Q: What is the target?

A: A DUF3558 domain-containing protein from Amycolatopsis, possibly just one domain of it. The site is a surface of strands and loops, with many charged side chains and a few hydrophobic ones.

Q: The target sequence is: MAGGMVVLAGCGTSPPPPPPEPSVSVPPIPAQLNGAKFKADPCTAITVEQLQSIGFADNGTQQRGRDGECFVAFGRLVEVTASWHPVLEDSNNISTLYRDHARGRHNPKNWEEVTINGYPGVITEIEENIPSKKDEGPLACRLALGVDDTTLVYVGANTRGRAEAGPWRNDPCGAAKKISEFVIDNLRG

The starting design, a 92-residue minibinder, is: MSKRDKLVKKLQGLNDGLSGRDRFYLMVLQFIAADLIYEEGMSPEETLKILKKRLEKDAKDRGYTPEQYERMYKKAKKSVELLAQIKEVENQ

Predicted starting complex, target first:
């Protein structure tokens, strides 16, 4: 088993171009929603009143985070977010999200494809509870929702088994899916 | 602005410069720490040990470089410190 010879390209020639990346099948967006409205003000995606209407507590406080984030806090331990944040490791649109997943680049922790009122989404993060509380279900769920060809809305639900999340306390992914319906409604036009 | 509000803003500011995915993760770590410190009365030191153990596992699953791990650990540690300070202010 003699060692393999590494042939060094020390003659100054350019390396060959990388092979083409494989194509991926991206779910279509049925109608372009107003991603620009969301990017201009992320708090246009959700309202405290909408969250209350599905059983979140009546003490929600809405705040704008830095760089493309809206969140609604219910006490210390429950929070709902909508964000688009243009950082290197988040995909900016549904095509990039699928391409990155297929090619193993910036791969999300989870991958559960969903359809919300005809719109494509992916649950990309399910955050497990601590071991001593794992029977209370996951703490949080993050869903990437394709609202137009250039925009994902990342819907996060941090429910933590807390009463402030009402019926969603042990079902943050169900909450994220339901909140995504509000996002679609709010971003029409 | 109250002393509590200044500390909460410092806690929220720890998200600066993180990807959306890492902001979401740090928020989860902060919520775990808040539960342990506020609801279970755990010391900051014991709380940080629990966060560190979780981060070591999650960093592997997420493919963190050592530099990414250290950056997130420093933010987790500061989060625990700030939450302990917020608790002290609220008990005054």
């Amino acid at each position: 088993m003699a060692g393999g010879m590494v042939v060094l390209a020390g003659c100054g020639t350019s390396p060959p171009p990388p092979p083409p990346e494989p194509s991926v099948s991206v779910p279509p967006i049925p109608a372009q929603l107003n991603g620009a409205k969301f990017k201009a003000d992320p708090c246009t995606a959700i309202t405290v009143e909408q969250l209350q209407s599905i059983g979140f507590a009546d003490n929600g406080t809405q705040q704008r985070g830095r760089d493309g984030e809206c969140f609604v806090a219910f006490g210390r331990l429950v929070e709902v977010t909508a964000s688009w944040h243009p950082v290197l490791e988040d995909s900016n649109n549904i095509s990039t999200l699928y391409r990155d997943h297929a090619r193993g680049r910036h791969n999300p922790k989870n991958w559960e494809e969903v359809t919300i009122n005809g719109y494509p989404g992916v649950i990309t993060e399910i955050e497990e509870n601590i071991p001593s509380k794992k029977d209370e279900g996951p703490l949080a769920c993050r869903l990437a929702l394709g609202v137009d060809d250039t925009t994902l809305v990342y819907v996060g639900a941090n429910t933590r088994g807390r009463a402030e999340a009402g019926p969603w306390r042990n079902d943050p992914c169900g909450a994220a899916k339901k909140i995504s319906e509000f996002v679609i409604d709010n971003l029409r036009g | 602005m109250s002393k509590r509000d200044k500390l909460v803003k410092k806690l929220q500011g720890l998200n600066d410069g993180l990807s959306g995915r890492d902001r979401f993760y740090l928020m989860v770590l902060q919520f775990i720490a808040a539960d342990l410190i506020y609801e279970e009365g755990m010391s900051p030191e014991e709380t940080l040990k629990i966060l560190k153990k979780r981060l070591e596992k999650d960093a592997k699953d997420r493919g963190y470089t050592p530099e990414q791990y250290e950056r997130m650990y420093k933010k987790a540690k500061k989060s625990v410190e700030l939450l302990a300070q917020i608790k002290e202010v609220e008990n005054q």

How are its mutants judged?

A: Each is compared with the working design, the best so far. All structures and effects here come from computation, not experiment.

Q: Binder Ile32 rests on target Ile130 and Leu139, Glu40 pairs with target Lys133, and Arg62 with target Glu125 and Glu127. Do I32L, E40N and R62M loosen the hold?

A: Yes, the predicted hold is reduced. Leu32 only grazes target Arg160, while Asn40 and Met62 have no steady partner. Lost packing and lost salt bridges could both contribute.

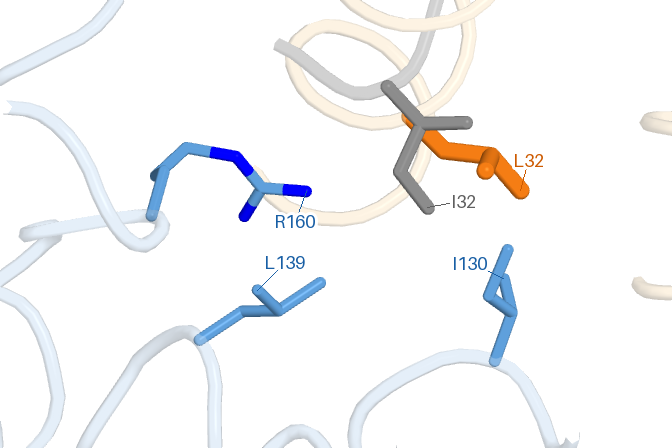
I32L with target Ile130, Leu139 and Arg160, showing the old side chain in gray, the new in orange and target residues in blue. Here and below, any dashes link polar atoms that lie close in one sampled model; a bond that most other predictions lack is treated as absent in the text.

Q: Binder Phe24 lies against target Glu125, Glu127, Ala140, Cys141, Arg142 and Gly156, and Val28 against target Glu127. Which way do F24H and V28Y shift affinity?

A: Sharply downward in the prediction, with no reliable placement of the binder. Histidine may be too polar for that patch, or tyrosine too bulky.

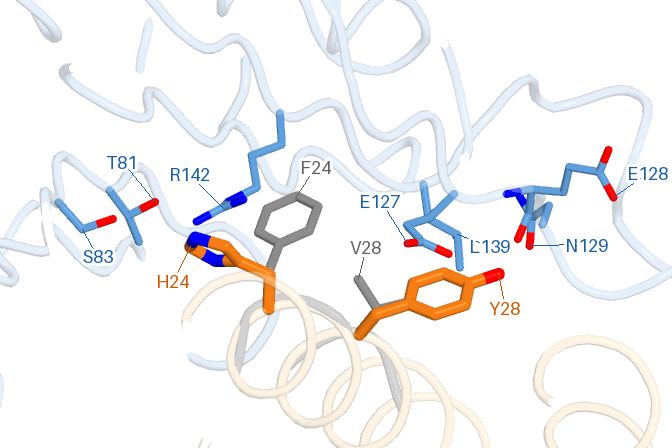
F24H and V28Y laid onto the earlier pose, with target Glu127, Leu139 and Arg142.

Q: Binder Arg4 has no steady partner, and Gln12 brushes target Phe71. Is R4Y with Q12K a downgrade?

A: No, a predicted upgrade, and it becomes the working design. Tyr4 has no steady partner either, and Lys12 only skims target Gln63 and Glu79, so the contacts leave the gain unexplained.

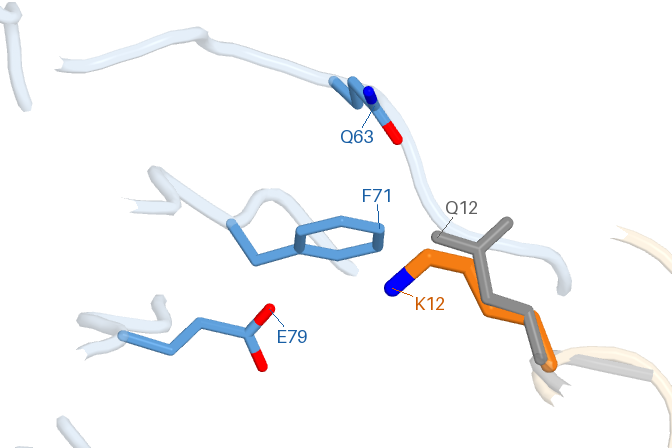
Q12K with target Gln63, Phe71 and Glu79.

Q: Target Arg76 packs and hydrogen-bonds with binder Tyr38, and pairs with binder Glu90. Do Y38E and E90N weaken or strengthen the grip?

A: They weaken the modelled grip. Glu38 forms a salt bridge with that arginine, but Asn90 lets go. The new bridge apparently cannot replace both the ring and the old bridge.

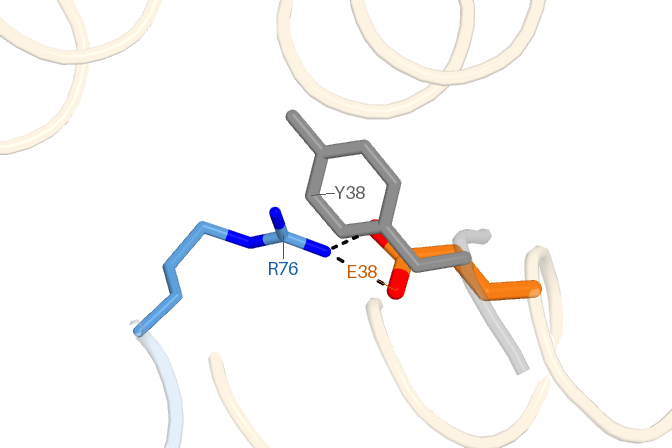
Y38E with target Arg76.

Q: Binder Ser19 just reaches target Leu88, and Tyr38 still holds target Arg76. Do S19Y and Y38Q gain affinity?

A: No, predicted affinity falls. Tyr19 leans on target Arg66 and Leu88. Gln38 keeps a hydrogen bond to target Arg76 but not the packing, again hinting that the ring helps.

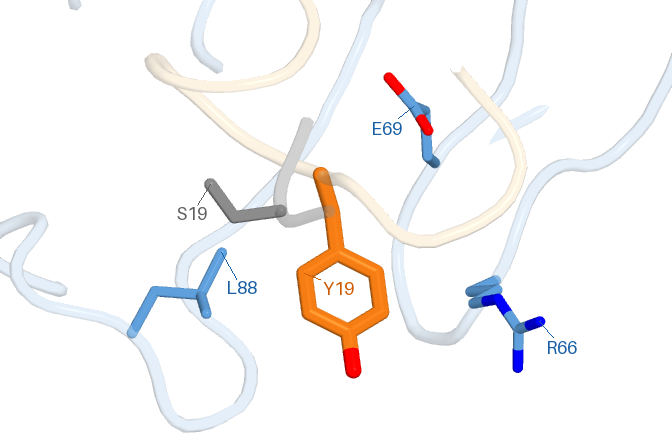
S19Y with target Arg66, Glu69 and Leu88, the old binder laid onto the new pose.

Q: Binder Lys9 grazes target Arg66, Phe24 covers the patch around target Ala140, and Asp35 pairs with target Lys133 and Arg162. With K9D, F24S and D35S, is binding stronger or weaker?

A: Much weaker, as computed, and the pose shifts. Asp9 brushes target Arg76, Ser24 hydrogen-bonds to target Asn158 and Arg160, and Ser35 to target Lys133. These bonds probably cannot repay the lost ring and salt bridges.

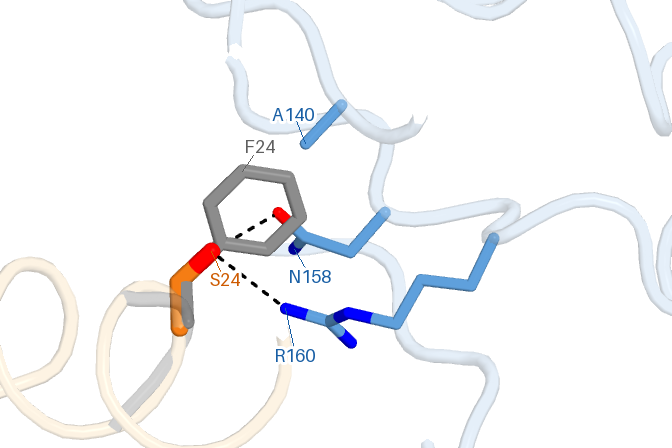
F24S with target Ala140, Asn158 and Arg160, the old binder laid onto the new pose.

Q: Binder Arg21 bonds to target Asp90, Asn107 and Glu125, Phe24 sits on its patch, and Phe31 on target Leu77, Glu79 and Arg160. Do R21L, F24V and F31H reduce the hold?

A: Yes, the predicted hold drops greatly, and no trustworthy pose emerges. Removing several large contacting side chains at once may leave too little to seat the helix.

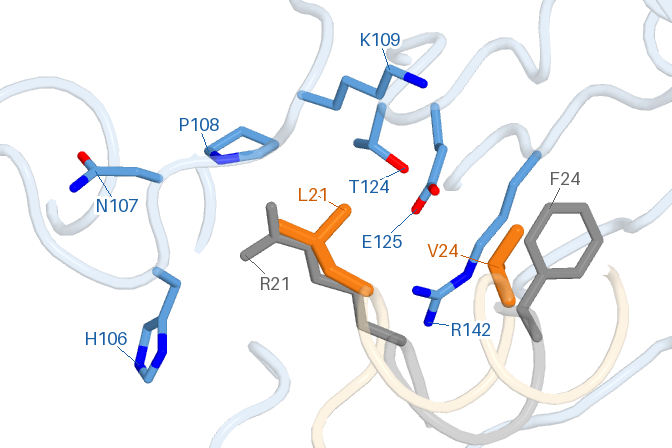
R21L and F24V with target Asn107, Glu125 and Arg142.

Q: Binder Phe24 and Val28 both touch target Glu127. Where do F24A and V28F send affinity?

A: Far downward in the model, again without a dependable pose. A ring at binder position 28 does not seem to substitute for one at 24.

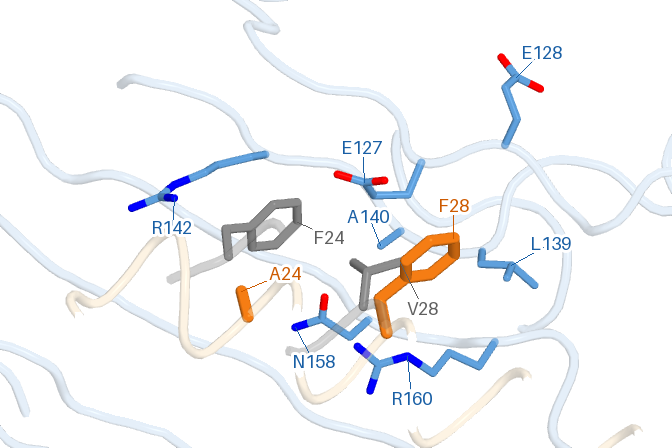
F24A and V28F with target Glu127, Ala140 and Arg142.

Q: Binder Arg21 pairs with target Glu125, while Arg54 binds target Glu127 and the Glu128 backbone. Is R21L with R54K a step down?

A: Yes, a large predicted downgrade. Leu21 settles against target Arg142, Lys54 finds no steady partner, and binder Arg62 loses target Glu127. Lysine keeps the charge but may lack arginine's reach and hydrogen-bonding geometry.

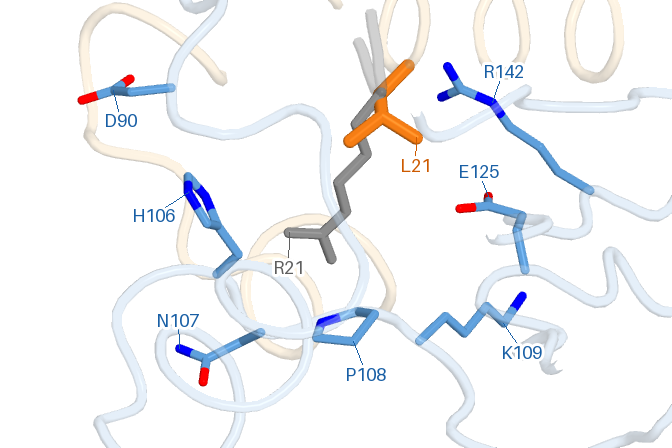
R21L with target Asn107, Glu125 and Arg142.

Q: Binder Gly20 bonds through its backbone to target Asp90, Phe31 meets target Leu77, Glu79 and Arg160, and Asp61 has no steady partner. What do G20S, F31Q and D61Y do to the grip?

A: They strengthen the predicted grip and are carried forward. The pose shifts: Ser20 hydrogen-bonds to target Glu69 and Ser83, Gln31 to the target's Leu77 backbone, and Tyr61 rests on target Asn107. The binder's first helix also engages target Arg76. The gain may come from this reseating as a whole.

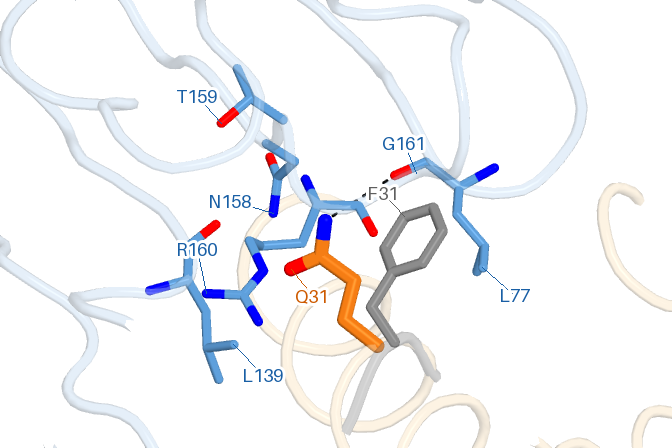
F31Q with target Leu77, Asn158 and Arg160, the old binder laid onto the new pose.

Q: Binder Met27 nestles against target Leu77, Glu79 and Asn158, and Ala34 skims target Leu77. Do M27L and A34Q raise affinity?

A: Yes, predicted affinity improves, and both join the working design. Leu27 keeps the same neighbors, while Gln34 packs against target Leu77 and hydrogen-bonds to Arg76. Its longer reach plausibly helps, though the changes are not separated.

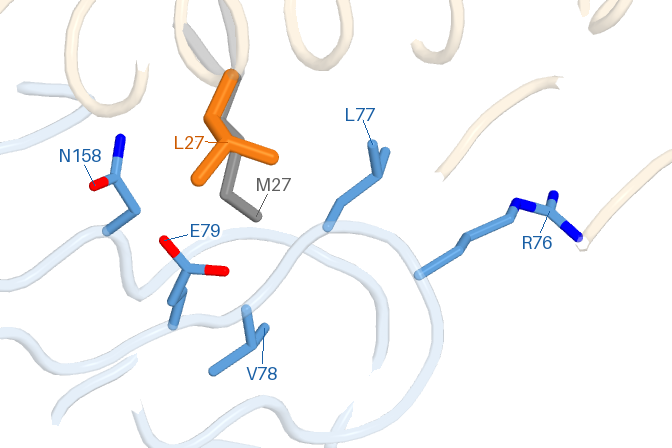
M27L with target Arg76, Leu77, Glu79 and Asn158.

Q: Binder Leu11 leans on target Arg76, and Ser19 brushes target Glu69 and Val87. Stronger or weaker with L11Y and S19A?

A: Neither; predicted binding is about equal, so the working design stays. Tyr11 still meets target Arg76 and Ala19 remains peripheral, suggesting some tolerance at both positions.

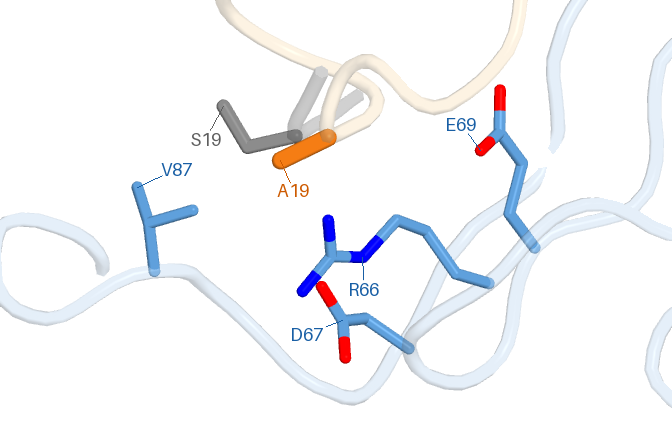
S19A with target Arg66, Glu69 and Val87.

Q: Binder Glu39 pairs with target Lys133 near the like-charged Glu136, and Leu83 grazes target Arg76. Do E39M and L83I loosen the hold?

A: Yes, the computed hold is reduced. Ile83 stays marginal and Met39 loses steady contact, so a polar link to target Lys133 may matter.

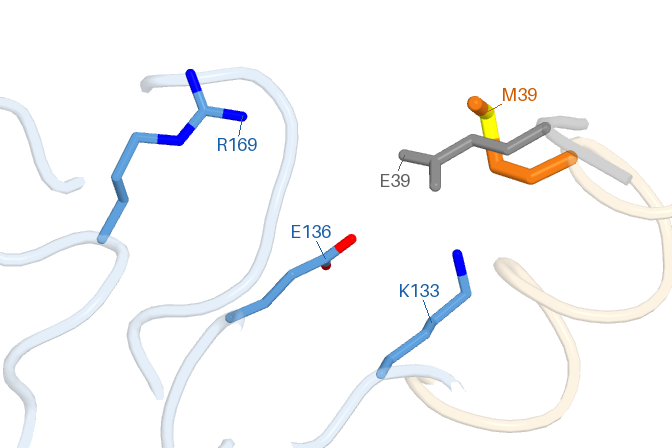
E39M with target Lys133, Glu136 and Arg169.

Q: Binder Gln31 now meets target Arg160 and the Gly161 backbone, and Ile32 covers target Ile130 and Leu139. Which way does affinity move with Q31E and I32R?

A: Steeply down, by prediction, and the pose is different. Glu31 pairs with target Arg160, and Arg32 with target Glu127, still touching Ile130 but leaving Leu139. As with I32L, losing isoleucine's hydrophobic fit may be costly.

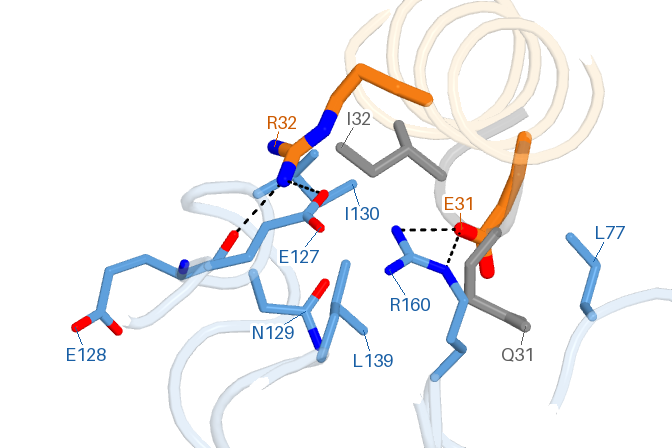
Q31E and I32R with target Glu127, Ile130, Leu139 and Arg160.

Q: Binder Arg54 binds target Glu127 and Glu128, and Glu90 pairs with target Arg76. Is R54Y with E90Q a downgrade?

A: Yes, a large one in the prediction. Tyr54 rests on target Ile130, and Gln90 has no steady partner. The added packing probably cannot offset the lost salt bridges.

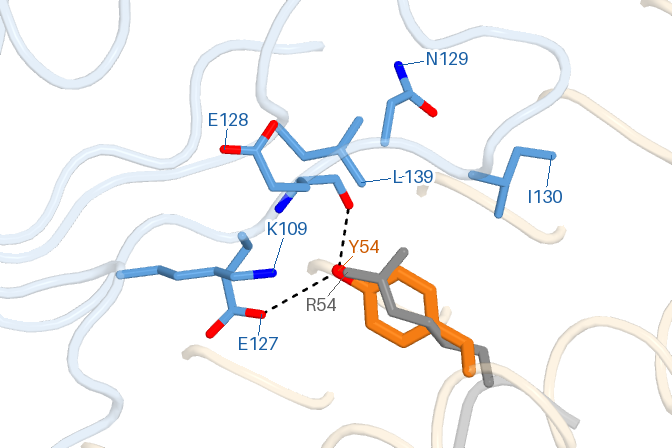
R54Y with target Glu127, Glu128 and Ile130.

Q: Binder Arg21 pairs with target Glu125 but crowds the positive Arg142, and Glu39 pairs with target Lys133. Do R21N and E39Q weaken or strengthen the grip?

A: Neither; the modelled grip is essentially unchanged, and the mutant is not kept. Asn21 hydrogen-bonds to target Arg142, and Gln39 to target Lys133. These bonds, with less like-charge repulsion, may balance the lost bridges.

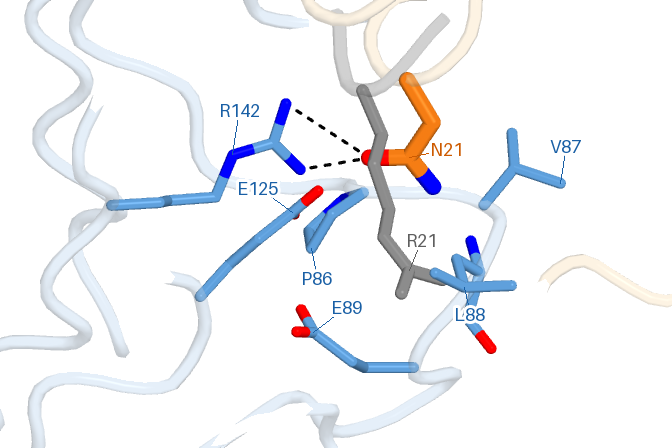
R21N with target Glu89, Glu125 and Arg142.

Q: Binder Arg21 also packs against target Glu89, and Glu90 holds target Arg76. Do R21W and E90Y gain affinity?

A: No, predicted affinity falls greatly. In a different pose, Trp21 lies against target Gly65, Arg66 and Phe71 and hydrogen-bonds to Glu69, while Tyr90 has no steady partner. Tryptophan may fit the original spot poorly, and the bridge to target Arg76 is gone again.

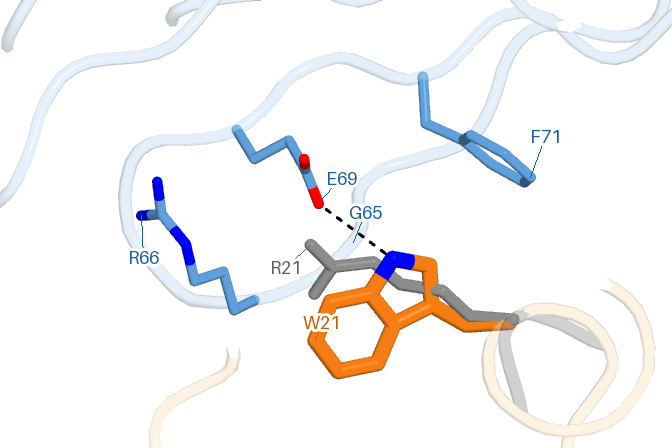
R21W with target Arg66, Glu69 and Phe71, the old binder laid onto the new pose.

Q: Which design is best overall?

A: The one carrying R4Y, Q12K, G20S, M27L, F31Q, A34Q and D61Y. It is predicted to bind far better than the start, with a confidently modelled interface.

Its sequence is: MSKYDKLVKKLKGLNDGLSSRDRFYLLVLQQIAQDLIYEEGMSPEETLKILKKRLEKDAKYRGYTPEQYERMYKKAKKSVELLAQIKEVENQ

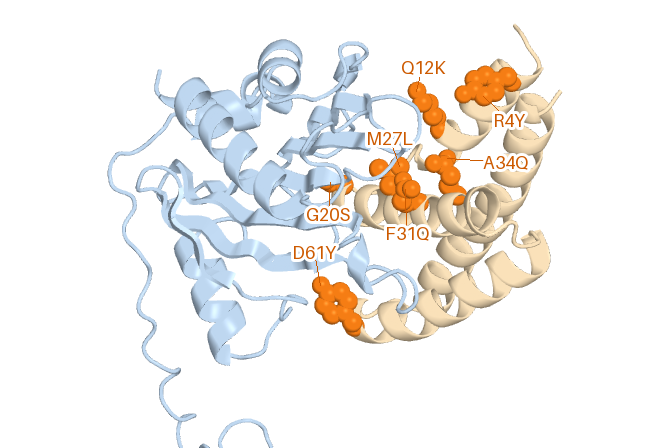
The final complex, target pale blue and binder pale orange, with side chains that differ from the start as orange spheres.

Q: What does this target want from a binder?

A: The predictions favor a central helix with Phe24 on the patch around target Ala140, compact Val28 beside it, and Ile32 on target Ile130 and Leu139. Along that helix, they favor Leu27 and Gln34 at target Leu77, Ser20 at target Glu69 and Ser83, and neutral Gln31 at target Arg160.

Around this core, they favor binder Arg54 and Arg62 facing target Glu127 and Glu125, and binder Tyr38 and Glu90 holding target Arg76. Binder positions 21 and 39 appear to need polar side chains, though not necessarily charged ones.

They disfavor replacing binder Phe24, putting rings at 28, making 21 or 39 hydrophobic, and giving up the salt bridges at 54 and 90. Every mutant combines changes, so each single-position preference remains an inference.